User: The target is RimM, a ribosome maturation factor from a gammaproteobacterium: MPEPGSCQGRDVVQVGTVTGVFGLKGWVKVFSYTDPIESIVDYQPWLIKRGESEQLAEVAQARCQSKKIQVRMRGYDTRDQAEALVGMEIWVERQLFSALDEDEYYWFELKGLAVVNELNERLGTMDSVLETGANDVLVVVPDPTSIDQQERLIPYVQSEVVNKVDLKSGLIRVNWPRDY
The starting binder is an antibody Fv: VH: QVQLTESGPGLVAPSQSLSITCTVSGFELTAFQTHWVRQPPGKGLEWLVVISVSGRTKYNSALKSRLSISKDNSKSQVFLKMNSLQTDDTAMYYCARGPSFGYWGQGTTLTVSS VL: DIELTQSPATLSVTPGDSVSLSCRASQSVSYYLHWYQQKSHESPRLLIKYTSRSASGIPSRFSGSGSGTDFTLSINSVETEDFGMYFCQQSLLGRSTFGGGTKLEIK

A model of the two together, with the target as the first chain:
Amino acid sequence: MPEPGSCQGRDVVQVGTVTGVFGLKGWVKVFSYTDPIESIVDYQPWLIKRGESEQLAEVAQARCQSKKIQVRMRGYDTRDQAEALVGMEIWVERQLFSALDEDEYYWFELKGLAVVNELNERLGTMDSVLETGANDVLVVVPDPTSIDQQERLIPYVQSEVVNKVDLKSGLIRVNWPRDY
Amino acid sequence: QVQLTESGPGLVAPSQSLSITCTVSGFELTAFQTHWVRQPPGKGLEWLVVISVSGRTKYNSALKSRLSISKDNSKSQVFLKMNSLQTDDTAMYYCARGPSFGYWGQGTTLTVSS
Amino acid sequence: DIELTQSPATLSVTPGDSVSLSCRASQSVSYYLHWYQQKSHESPRLLIKYTSRSASGIPSRFSGSGSGTDFTLSINSVETEDFGMYFCQQSLLGRSTFGGGTKLEIK
């Protein structure tokens, strides 16, 4: 049984990073990889990591305004303590992502997956998501086994464009011709 | 000073609907999820529903056809509705901040009686 | 949904006794298991979160252990203010659930 404060042997996913400090009372700035970005605080406790160093942390207070996330973690009450957190990665157990939270889970689970179209042509590797006013867009970058060296912007429209995400096989299947 | 305060109608006739409000202070609904939990007199705790930071919801599966939850982040209020009330819906209704419930309201009593 | 079964339903003890309360989950909840105390006419009070971590202000005589499906709340040397109801709660899968409770009462 894994002990609290360890991620070794667990199925975990990175959901953010600590990017800086704010003020004098232990607050930090957090860059969230979740969509929407404030959902990161729903997934607790956090496993915070730097290299081989890892520990569990709990959010004691949070402010989430104007797409900025500021957090005070329990036990980190001074600026010096907060500065020790800068650069730490924030991870959570994959089990926290239920089927009802799939969209938030998919953005982080999709990074690094192979993207293939209906003709089994490999379009590239999923790199990131661009937020738009209508649909989010998958940024698919070429890799050494891709059909070509073109970057593609593929709208995330379930069933119409994105047919299947197969995490077990590491694939995203899309209805997207190579020449789009 | 985290606080949650429930307010509701107290007494409701069978077949009518419940509307109760949780007003929070000391934290933002954009930063923490809110749950509803009820407790019939002399009985245990029954989880009802959560509304997440982003507004997504999950319901007790036995009650989902009768429940709805919403919130207004700017007013720091979370709203619970329950339709088709019966006498066994009589209970204390609590709101709580999750996912572990370190902060609870004092609760509001609902009596369903003709 | 995950069912949590608490046992025993009632536990009668004398102050000074040490006791263990059990919570068993119908499927693994990893370490996402929390314990609450509730006294008459009061809101529940969080005692232990995430299996074994004490909530703020909780006396050290309360401790939690377990993993997966089997969890225990231990009270070392029960005090008179400890009598009341005890509930477990899981928060792993989206629909949270509570156990049926254990009543701790004076013998």
How does it sit?

Model: Numbering each chain sequentially, VH F32 lies against target A60 and Q61, while VH Q33 and V53 hydrogen-bond to target D42. VL Y50 rests on target Q44 and P45, VL K49 and R53 pair with target E58, and VL Y32 and L92 meet target L96. All structures and outcomes here are computed, not measured.

User: VH F32 covers target A60 and Q61, and VL Y50 covers Q44 and P45. Is binding impaired by VH F32->H with VL Y50->K?

Model: Yes, severely, according to the prediction. The mutant has no reliable placement on the target. Both mutations put polar groups where large aromatic rings sat, so either could be responsible. The starting design remains the current lead.

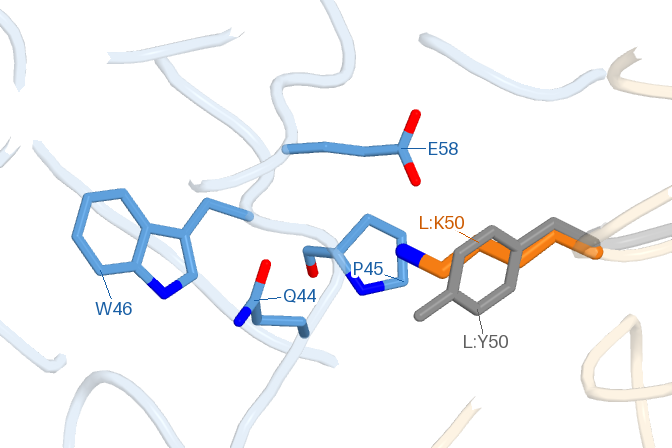
VL Y50->K overlaid on the earlier pose near target Q44, P45 and E58, with the old side chain gray, the new orange and target residues blue. Throughout, dashed lines are the polar contacts of just the one model drawn; only those that persist from model to model count as bonds in the text.

User: VL Y32 touches target E93 and L96, and VL K49 forms a salt bridge with E58, close to the like-charged R74. Weaker or stronger: the binder with VL Y32->V and K49->D?

Model: Predicted weaker, so neither is kept. Both new residues lose consistent contact, although VH P99 gains target Q44. Valine is probably too short, and aspartate cannot pair with an acid.

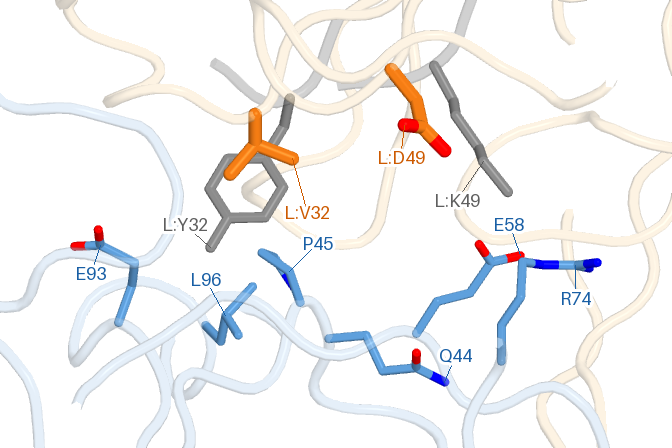
VL Y32->V and K49->D with target E58, R74, E93 and L96.

User: VH R56 grazes target D35, P36, L100 and E104, and VL G94 has no lasting contact. What would you expect from VH R56->K with VL G94->I?

Model: Expect roughly unchanged binding, and the current lead stays. The lysine forms a salt bridge with target E104 and the isoleucine brushes L96, but these contacts seem peripheral.

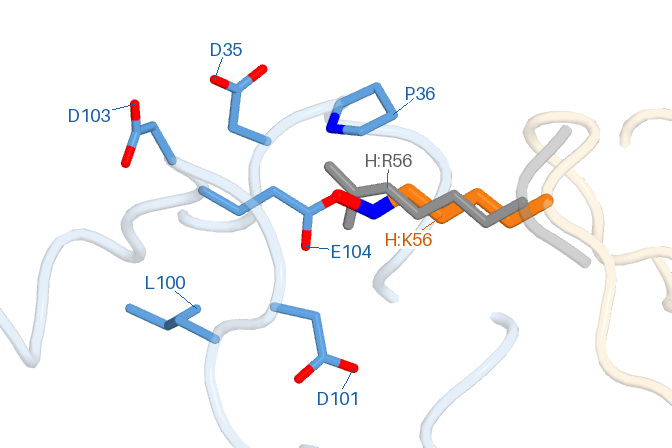
VH R56->K near target D35, P36, D101 and E104.

User: VH S54 sits against target P36, and VL Y50 against Q44 and P45. Evaluate VH S54->G with VL Y50->T: better binder, worse binder, or equivalent?

Model: A far worse binder in the prediction, with no dependable pose, so it is dropped. Threonine probably cannot cover the proline as a ring does, though glycine might also loosen the VH loop.

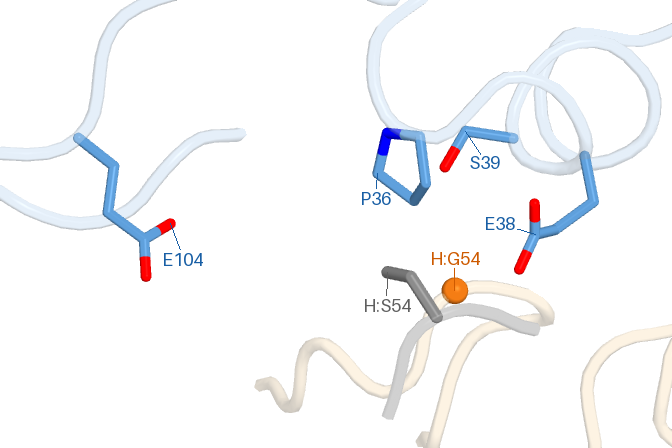
VH S54->G near target P36, E38 and S39.

User: VL Y31 contacts target P45 and E93, and VL R53 has a salt bridge to E58. Are VL Y31->I and R53->W bad news for binding?

Model: No, they are predicted good news, and this mutant becomes the current lead. The isoleucine keeps target P45, while the tryptophan spreads across P45, L56 and A57. Burying that nonpolar patch plausibly outweighs the lost salt bridge, although the mutations' shares cannot be separated.

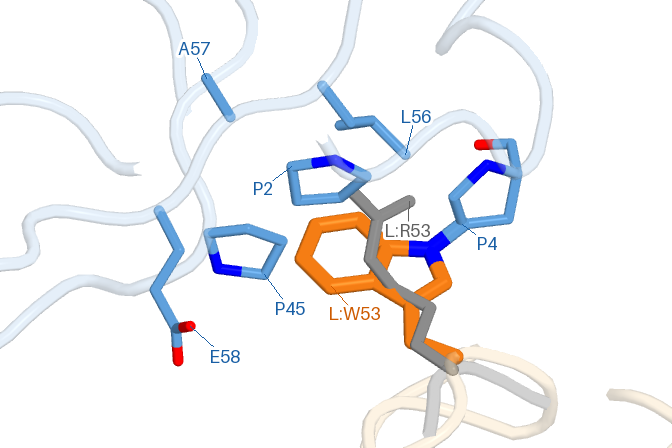
VL R53->W with target P45, L56, A57 and E58.

User: VH S54 now leans on target E38, and VL Y50 still on Q44 and P45. Would VH S54->D with VL Y50->S be a step backward?

Model: Yes, predicted binding worsens sharply, and neither carries forward. No trustworthy pose emerges. Aspartate may be repelled by target E38, and serine offers little to replace the tyrosine ring.

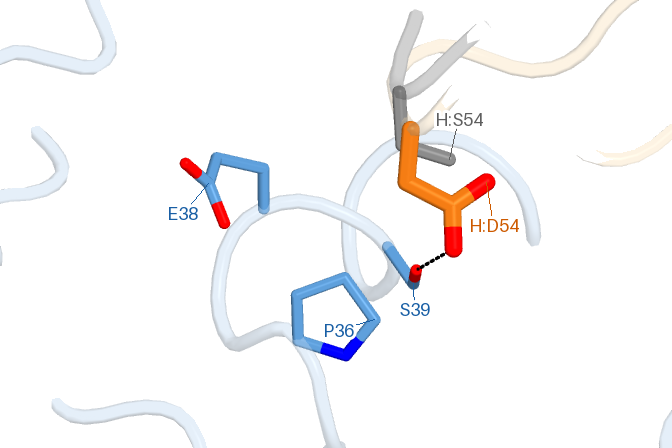
VH S54->D near target P36, E38 and S39.

User: In the current lead, VH R56 forms a salt bridge with target E104, and VL S28 skims Q95. Is binding impaired by VH R56->Q with VL S28->D?

Model: No, it is predicted to be preserved, and the current lead stands. The glutamine loses the bridge, and the aspartate still only skims target Q95. That ion pair seems to contribute little, perhaps because water competes for it.

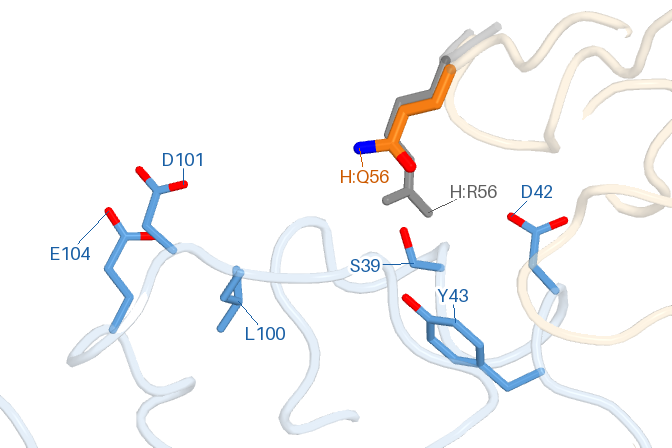
VH R56->Q near target D42, D101 and E104.

User: VH Q33 hydrogen-bonds to target D42, and VL L92 nestles against Q95 and L96. Weaker or stronger: the binder with VH Q33->L and VL L92->W?

Model: Weaker, by the prediction, so both are discarded. The new leucine cannot hydrogen-bond to target D42, and the tryptophan meets E93 and Q95 instead of L96. The pose shifts: VH S52 picks up target D42, but VL I31 leaves P45 and VL Y32 leaves E93. The lost bond or the added bulk could be the cause.

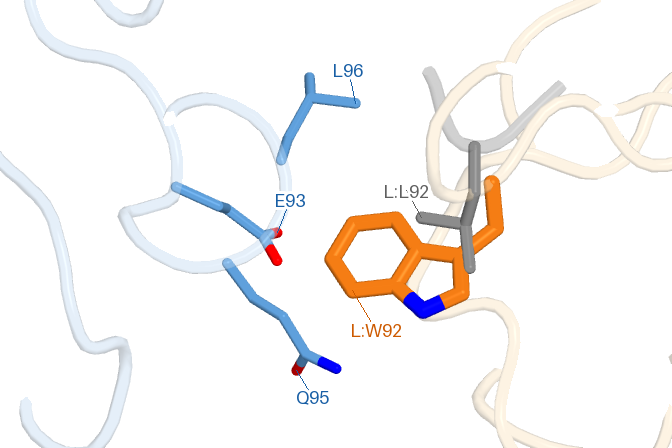
VL L92->W with target E93, Q95 and L96, the old binder overlaid on the new pose.

User: VL S30 hydrogen-bonds to target E93, and VL Y50 lies over Q44 and P45. What would you expect from VL S30->N with Y50->R?

Model: Expect much weaker binding, likely, so the current lead holds. The mutant cannot be placed with confidence. Four different replacements of VL Y50 now share this result, suggesting that its ring matters, though each comes with a second mutation.

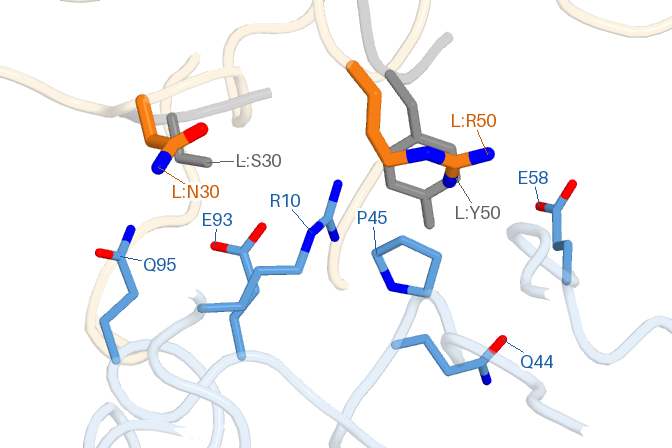
VL Y50->R and S30->N near target Q44, P45 and E93.

User: VH S100 lightly touches target E58, and VL Y32 contacts E93 and L96. Evaluate VH S100->Y with VL Y32->K: better, worse, or equivalent?

Model: Predicted far worse, and not retained. With no credible pose, contacts cannot explain it. The new tyrosine may crowd the interface, or lysine may be a poor substitute for a ring beside target L96.

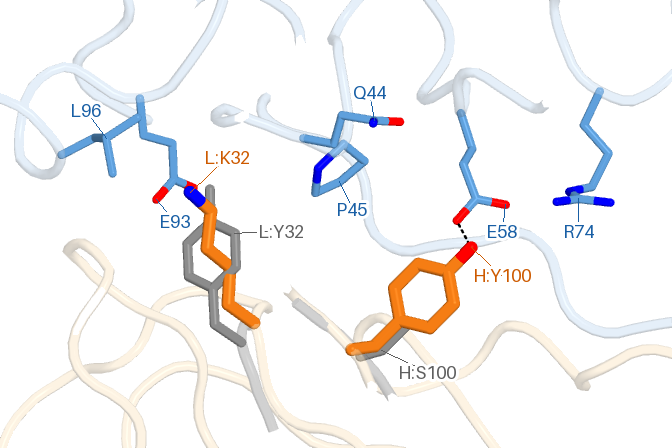
VL Y32->K and VH S100->Y near target E58, E93 and L96.

User: VH A31 rests on target A62, and VL Y32 on E93 and L96. Are VH A31->G and VL Y32->H bad news?

Model: No, the prediction is good news, and both enter the current lead. The histidine keeps target L96 and hydrogen-bonds to E93, apparently offering both a ring and a well-placed donor. The glycine makes only faint contacts but may let its loop settle closer: VH T30 now hydrogen-bonds to the backbone of target C64, and VH E28 reaches R63. VL W53 slips off target P45. Either mutation could supply the gain.

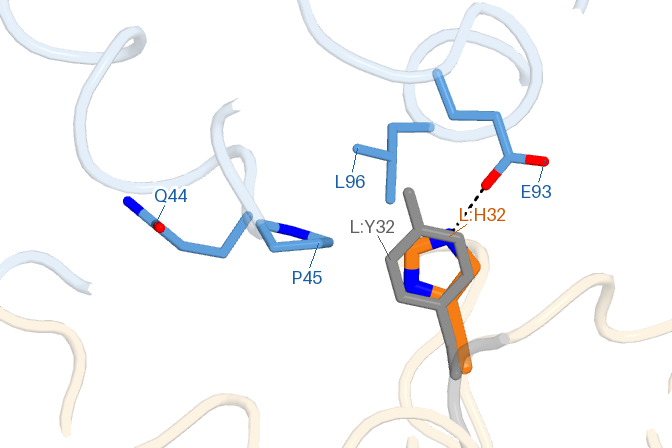
VL Y32->H with target P45, E93 and L96.

User: VH T30 has those hydrogen bonds to target C64, and VL W53 covers L56, A57 and E58. Would VH T30->R with VL W53->L be a step backward?

Model: Yes, modelled binding worsens, so the current lead stays. The arginine keeps a bond to target C64 and reaches Q65, but the backbone-to-backbone bond disappears. The leucine touches target P4 and L56 while giving up A57 and E58, so it may be too small for this patch.

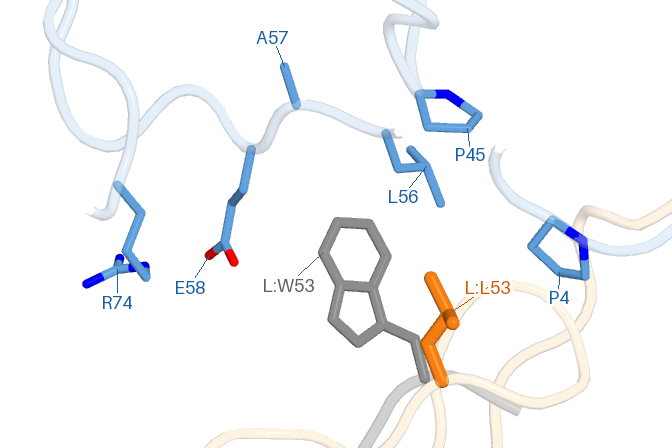
VL W53->L with target P4, L56, A57 and E58.

User: VH S52 just brushes target D42, and VH S54 lies against E38. Is binding impaired by VH S52->K with S54->A?

Model: Not at all; it is predicted to be enhanced, making this the current lead. The lysine presses against target D42 and the alanine meets P36, though VH T30 loses its backbone-to-backbone bond with C64. A positive charge plausibly suits this acidic area, even without a salt bridge, and a methyl group suits proline. Neither mutation is tested alone.

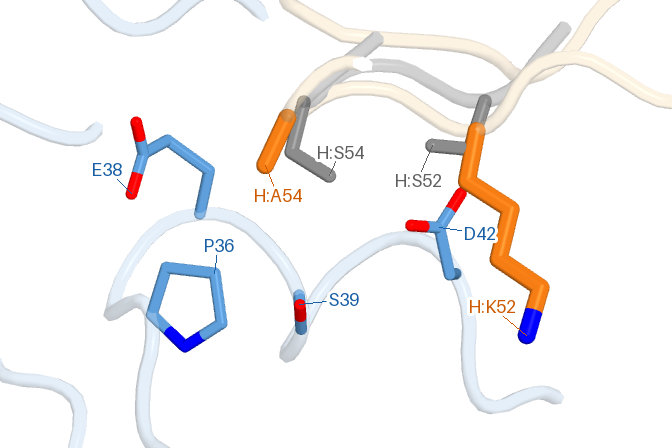
VH S54->A and S52->K with target P36, E38 and D42.

User: VH R97 grazes target A60, and VL G94 makes no consistent contact. Weaker or stronger: the binder with VH R97->F and VL G94->K?

Model: Predicted weaker, so neither is adopted. The phenylalanine finds no stable partner, and the lysine only skims target A99 and D101. VH F32 loses target Q61 and A62, while VH F27 picks up Q61. Perhaps VH R97 helps hold that neighboring loop in position.

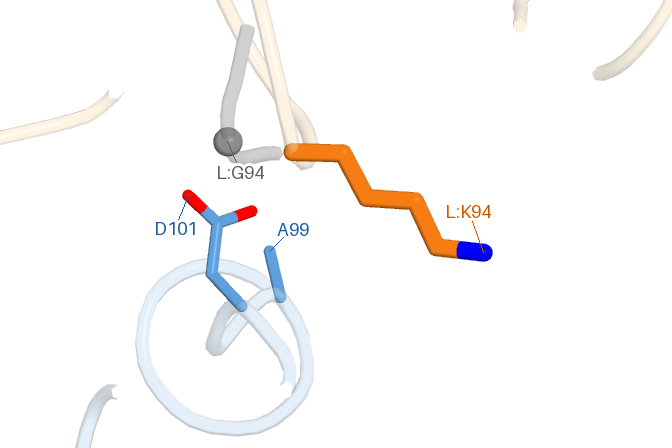
VL G94->K near target A99 and D101, the old binder overlaid on the new pose.

User: VH E28 contacts target R63, and VH R56 pairs with E104. What would you expect from VH E28->D with R56->G?

Model: Expect about the same binding, leaving the current lead in place. The aspartate still reaches target R63, while the glycine gives up E104, again suggesting that this salt bridge is dispensable.

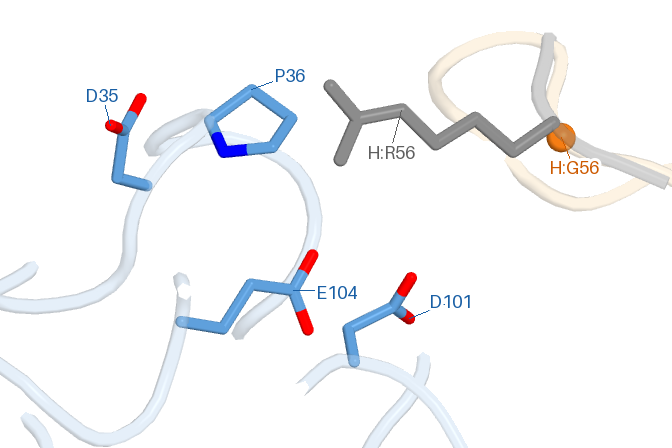
VH R56->G near target D35, P36, D101 and E104.

User: Which design is best overall?

Model: The one carrying VH A31->G, S52->K and S54->A with VL Y31->I, Y32->H and R53->W. Its modelled interface is confident, and its predicted binding is far better than the start's.
Its sequence is: VH: QVQLTESGPGLVAPSQSLSITCTVSGFELTGFQTHWVRQPPGKGLEWLVVIKVAGRTKYNSALKSRLSISKDNSKSQVFLKMNSLQTDDTAMYYCARGPSFGYWGQGTTLTVSS VL: DIELTQSPATLSVTPGDSVSLSCRASQSVSIHLHWYQQKSHESPRLLIKYTSWSASGIPSRFSGSGSGTDFTLSINSVETEDFGMYFCQQSLLGRSTFGGGTKLEIK

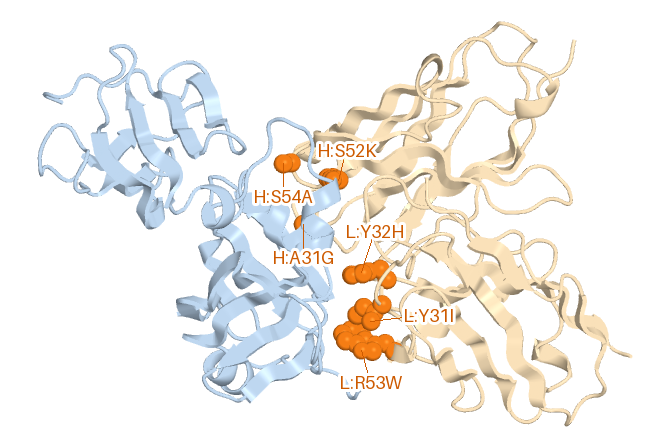
The final complex, target pale blue and binder pale orange, with side chains that differ from the start as orange spheres.

User: What does this target want from a binder?

Model: The mutations come in pairs, so preferences at single positions are inferences. The predictions favor broad aromatic cover: VL Y50 over target Q44 and P45, VL W53 over L56 to E58, and VH F32 along V59 to A62. They favor compact nonpolar residues against the prolines, VL I31 at target P45 and VH A54 at P36, along with VL L92 beside target L96.

The target's acids suit hydrogen-bond donors and positive charges: VH Q33 and K52 at D42, VL S30 and H32 at E93, and VL K49 at E58. Small VH T30 and G31 suit the edge near target C64, while VH position 56 is permissive.

The predictions argue against replacing VL Y50 with small or charged residues, putting valine or lysine at VL position 32, facing target E38 or E58 with aspartate, and adding bulky rings at VH R97, VH S100 or VL L92.